# Side chains at a minibinder interface

The target is a bacterial AtuA-like ferredoxin-fold domain-containing protein.

Target sequence: MSNVLLKDMAQVRSGDKGNTVNIGLFAANEDMYKLFAKQVTADKVKAHFQGLVDGEVIRYEVPTIHAFNFILKDALNGGGSTSIRVDNLGKCFGANLLRMEIEVPEEVGV

Starting minibinder: PIHYEPNSPLLRIYMNRVYDAAERIRNFTTGGQLFDAMDEVVDAIEDAGDPEVEAAALAIAQEAVDDYDAQ

Predicted structure:
Amino acid sequence: MSNVLLKDMAQVRSGDKGNTVNIGLFAANEDMYKLFAKQVTADKVKAHFQGLVDGEVIRYEVPTIHAFNFILKDALNGGGSTSIRVDNLGKCFGANLLRMEIEVPEEVGV
Amino acid sequence: PIHYEPNSPLLRIYMNRVYDAAERIRNFTTGGQLFDAMDEVVDAIEDAGDPEVEAAALAIAQEAVDDYDAQ
Repeated sequence: MSNVLLKDMAQVRSGDKGNTVNIGLFAANEDMYKLFAKQVTADKVKAHFQGLVDGEVIRYEVPTIHAFNFILKDALNGGGSTSIRVDNLGKCFGANLLRMEIEVPEEVGV
Repeated sequence: PIHYEPNSPLLRIYMNRVYDAAERIRNFTTGGQLFDAMDEVVDAIEDAGDPEVEAAALAIAQEAVDDYDAQ
């Protein structure tokens, strides 16, 4: 088993409306999709964004295209200071998600 | 099929946006189109500002994804 970053095995899109962030996570292939399904759970994503996402994280699974769609509630300015923090912060959530690590079975031939 | 019809004419407008987005989720051909349709669901939820619209919209989006995957 080795740890890899999502960015090496996936692409993302992200955007925001109000305090809600929407992230599409597109796995490179079916094998990575299956690993993401087990490891990139809604709870793990919420934990990854600890301090930035105070609300629910909802994961939609779209196995046909090896994709997930995450909805992150009470993001951006979660509670305390409700002013807009940074105009592009919602778009940065996708890039930040790609820094998450997963465990991948090692293949022969390293 | 999941349906929610609020009494408020304004909330019905947001629900119609959700139904339109759900149809796009059932029929997308690219990952970008899927993301755009989900983004429309989120937009309608946030514009409505109503917890019943939100609950219905999230469930309708799940149903649409399930329908897409079942075909």

All structures and outcomes here are computed rather than measured, so each verdict on binding is a prediction from a modeled interface score.

## Along binder helix 2

Problem: With the starting minibinder as the template, what does the substitution V42L do in helix 2?

Solution: Predicted affinity falls sharply. Valine rests against target T20, N22 and I71, whereas the leucine candidate cannot be placed reliably on the target. The longer side chain may not fit this space.

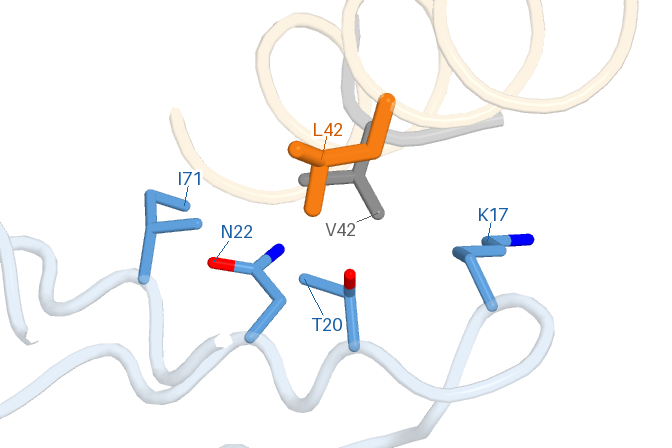
V42L near target K17, T20, N22 and I71, with the old side chain gray, the new one orange and target residues blue. Dashes in these pictures mark polar contacts in a single prediction; a bond that most other predictions lack is treated as absent in the text.

Problem: How does G32Q, earlier in the same helix, fare?

Solution: It is predicted to be harmless. Glycine only grazes target R13, while glutamine lies against it and forms a hydrogen bond. The added contact brings no clear advantage, so the template keeps G32.

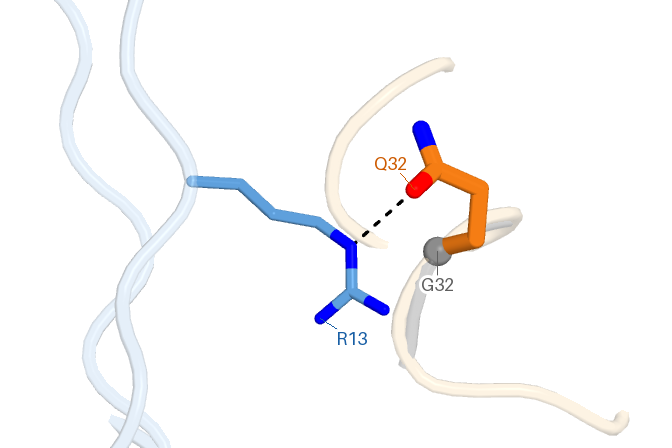
G32Q beside target R13.

## Beside the target's P63–I65 loop

Problem: What follows from Y68Q in binder helix 3?

Solution: Predicted affinity holds about steady. Tyrosine's packing against target V62 and T64 gives way to a hydrogen bond with T64, while binder D69 loses one to that residue. The changes may offset each other, and the candidate is set aside.

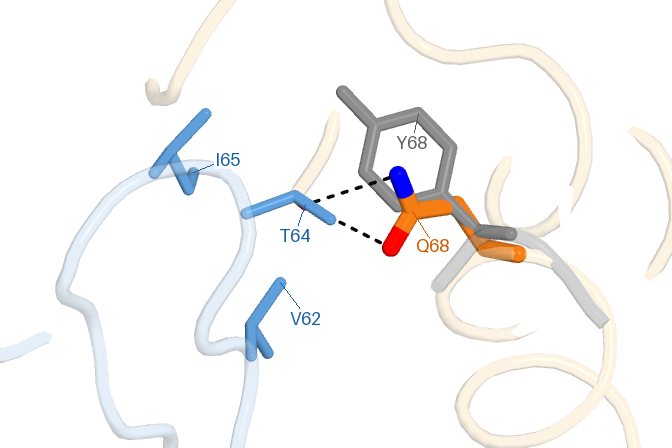
Y68Q with target V62, T64 and I65.

Problem: What happens when F28V shrinks a side chain in a binder loop?

Solution: Predicted affinity rises, and V28 enters the template. Phenylalanine lies against target V62 and I65, while valine merely brushes I65. Elsewhere, binder L34 gains contact with target N69, binder M38 reaches target I71, and binder F35 forms a backbone hydrogen bond with target N22. Binder V42 loses contact with target N22 and I71, and binder E46 loses its salt bridge to target K73. The smaller residue may let helix 2 settle more favorably overall.

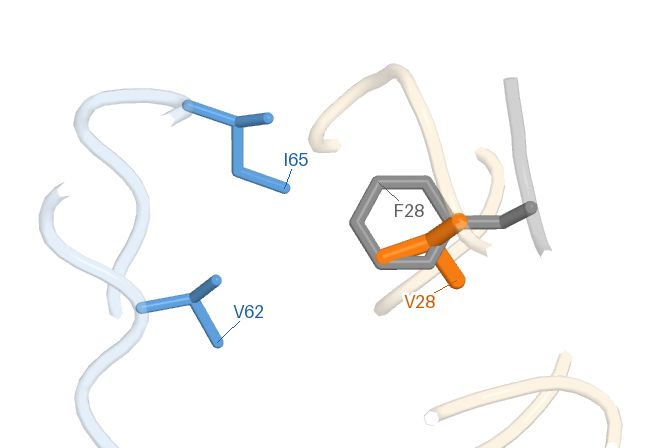
F28V next to target V62 and I65.

## Across the target's strands

Problem: How does helix 2 respond to F35L?

Solution: The candidate is far inferior by the score. The phenylalanine contacts target R13, S14, N22 and I23, but with leucine no dependable bound arrangement emerges. Leucine is also hydrophobic, which suggests that the ring's size and flat shape matter.

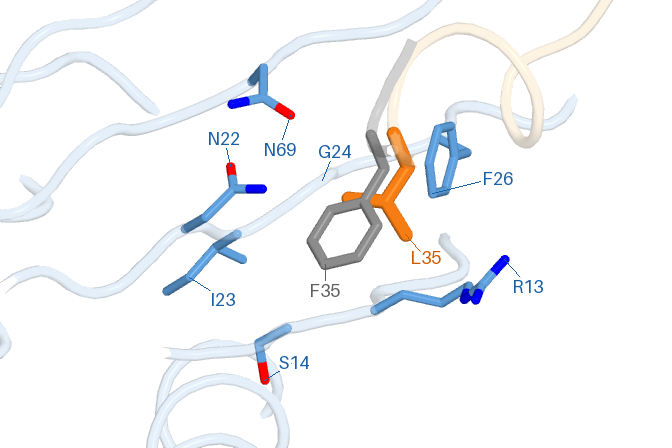
F35L among target residues including R13, S14, N22 and I23.

Problem: What does reversing a charge with E54R do in helix 3?

Solution: Predicted affinity decreases. Glutamate forms a salt bridge with target K73. Arginine still touches that lysine but puts two positive charges close together, probably turning attraction into repulsion. E54 stays.

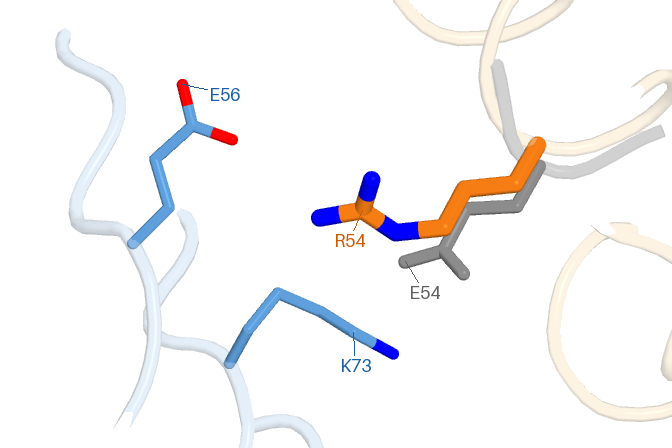
E54R near target E56 and K73.

Problem: What is the effect of L34W in helix 2?

Solution: It is predicted to be very harmful. Leucine nestles against target V62 and N69, while the tryptophan candidate has no convincing placement. Its bulky double ring may be more than the site can hold.

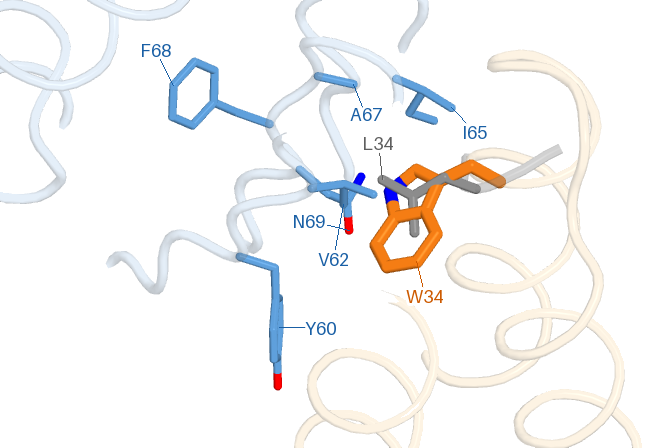
L34W with nearby target residues, including V62, F68 and N69.

## The target loop and its neighboring strands

Problem: How does Y68H, near the end of helix 3, compare with the template?

Solution: It is superior by the score and is carried forward. Like tyrosine, histidine leans on target V62, but it makes a hydrogen bond to target T64 where tyrosine simply packs. Glutamine offers that bond without the V62 contact in the earlier template, so the benefit plausibly comes from having both.

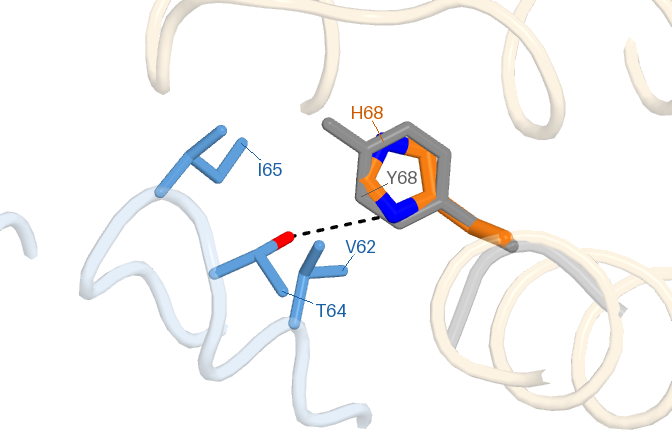
Y68H alongside target V62, T64 and I65.

Problem: What comes of adding a methyl group to helix 2 with G31A?

Solution: Predicted affinity falls, so G31 remains. Glycine skims target F26, I65 and A67, whereas alanine presses on F26. Meanwhile, binder L34 trades contact with target N69 for I65. Even this small addition may shift the helix from its preferred seat.

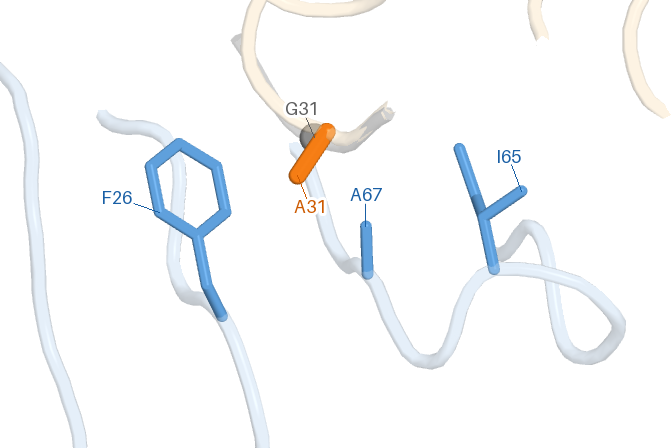
G31A facing target F26, I65 and A67.

Problem: Where does L34Q leave the design?

Solution: Predicted affinity decreases steeply. Glutamine retains leucine's contact with target V62 but loses the one with N69. A polar amide is probably a poor replacement for a hydrophobic side chain here, especially with no hydrogen bond to the target in return.

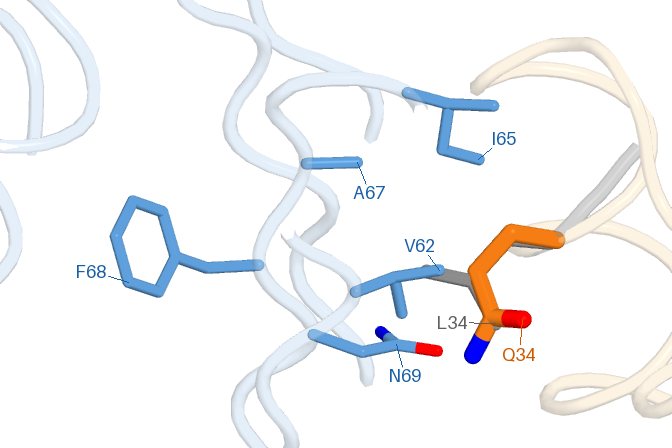
L34Q near target V62, I65, A67, F68 and N69.

Problem: Does removing a charge with D69N matter in helix 3?

Solution: Predicted affinity increases, and this candidate becomes the template. Both side chains touch target P63, but asparagine adds a hydrogen bond to the backbone of target E61. Its amide can donate a hydrogen bond, which charged aspartate cannot, and that may explain the gain. Binder L58 and H68 also pick up contacts with target I71 and T64, respectively.

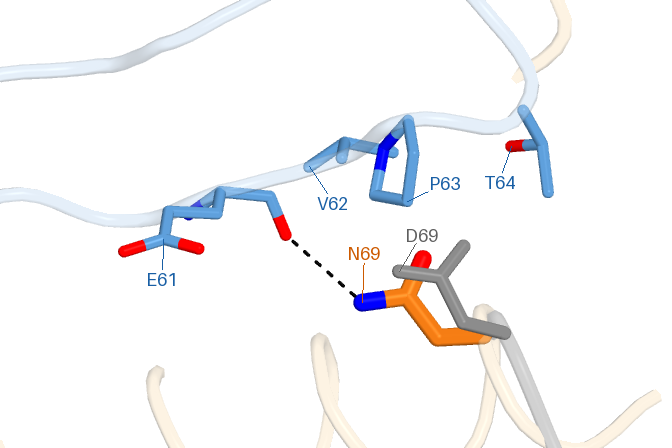
D69N beside target E61, V62, P63 and T64.

Problem: What does L34F do in helix 2?

Solution: The candidate is about level by the score, and L34 stays. Phenylalanine preserves contact with target V62 and N69 and adds F68. Losses elsewhere may cancel that addition: binder F35 gives up its backbone hydrogen bond to target N22, and binder L58 and H68 lose their packing against target I71 and T64.

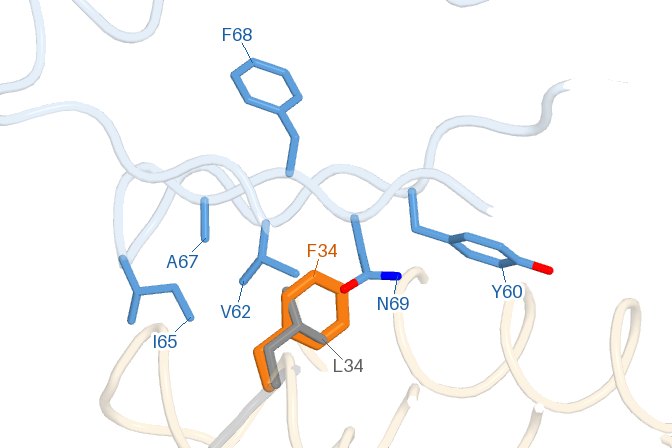
L34F among target residues including V62, F68 and N69.

Problem: How does T29Y in the binder loop turn out?

Solution: Predicted affinity hardly moves, and the template is unchanged. Despite its size, tyrosine makes only glancing contact with target I65, just as threonine does. Binder L34 gains contact with that same residue, while binder L58 loses touch with target I71.

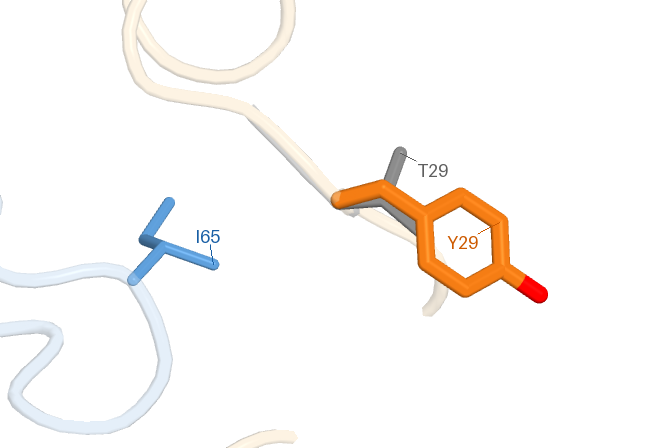
T29Y near target I65.

## Helix 2 opposite target R13 to T20

Problem: What happens when V42D introduces an acidic side chain?

Solution: Predicted affinity falls a long way. Valine sits against target T20, whereas aspartate scarcely reaches K17, T20, N22 or I71 and forms no salt bridge. Binder E46 loses its hydrogen bond to target T20, and binder L58 parts from target I58 and I71. An unpaired charge probably suits this spot poorly.

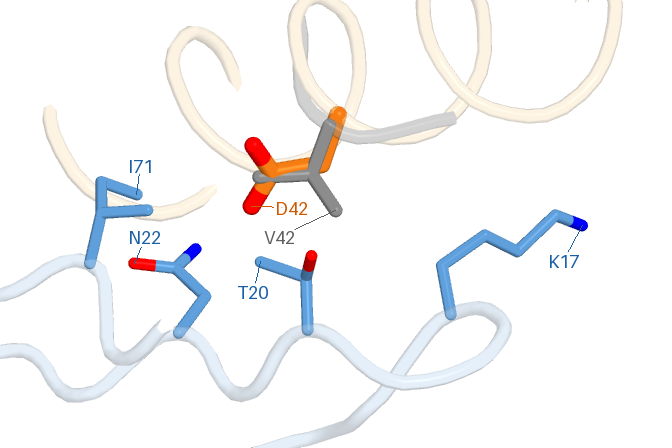
V42D with target K17, T20, N22 and I71.

Problem: What does a branched side chain do in G32V?

Solution: It is predicted to be harmless, though it is not adopted. Valine turns glycine's faint contacts with target R13 and F26 into closer packing, but binder D36 loses its salt bridge to that arginine. The two effects may balance.

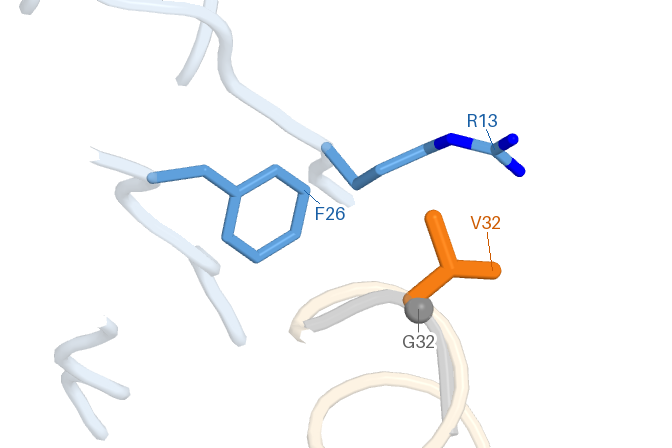
G32V opposite target R13 and F26.

Problem: Does D43S change the picture?

Solution: Predicted affinity is essentially unchanged, so D43 stays. Serine rests on target K17, which aspartate only brushes. However, binder D47 loses its salt bridge to that lysine and binder L58 loses contact with target I71, perhaps leaving an even trade.

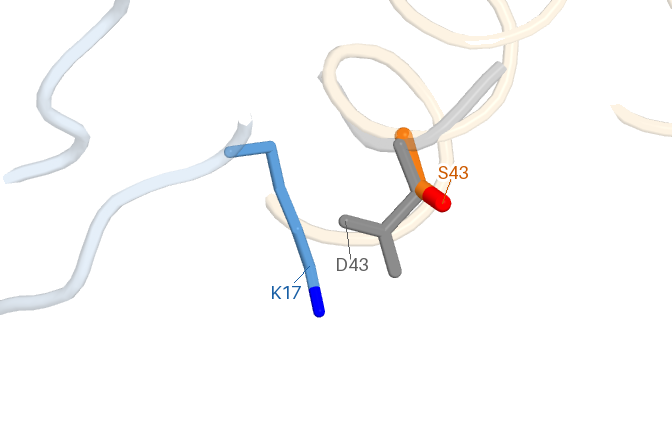
D43S next to target K17.

Problem: How does the charge reversal E46K fare?

Solution: It roughly ties with the template by the score and is not kept. Glutamate touches target K17 and T20 and hydrogen-bonds to T20, while lysine lies against K17 and G18. Target K17 switches its salt bridge from binder D47 to D39 and gains contacts with binder V42 and D43. This rearrangement may make up for the lost hydrogen bond.

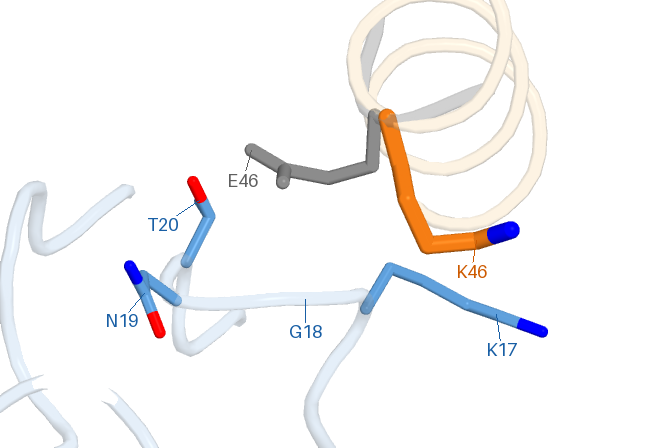
E46K near target K17, G18, N19 and T20.

## The whole interface

The best design combines F28V, Y68H and D69N, and its predicted affinity is far higher than that of the start.

Final sequence: PIHYEPNSPLLRIYMNRVYDAAERIRNVTTGGQLFDAMDEVVDAIEDAGDPEVEAAALAIAQEAVDDHNAQ

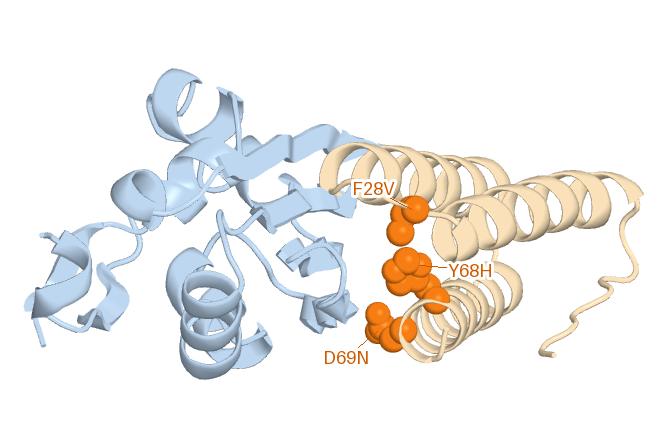
The final complex, with the target pale blue, the binder pale orange and the side chains from F28V, Y68H and D69N as orange spheres.

Against this target's strands, the predictions favor closely fitted hydrophobic side chains on binder helix 2: phenylalanine at 35, valine at 42, and leucine or phenylalanine at 34. Binder M38 and L58 also contact the strands, though no candidate tests them. Near the target loop, the favored binder residues are a compact valine at 28, glycine at 31, a histidine at 68 that both packs and hydrogen-bonds, and an asparagine at 69 that reaches the target's backbone. An acidic residue at binder position 54 complements target K73.

Binder positions 29, 32, 43 and 46 tolerate the substitutions tried, with no clear predicted gain. The predictions argue against alanine at 31 and arginine at 54, and most strongly against tryptophan or glutamine at 34, leucine at 35, and leucine or aspartate at 42.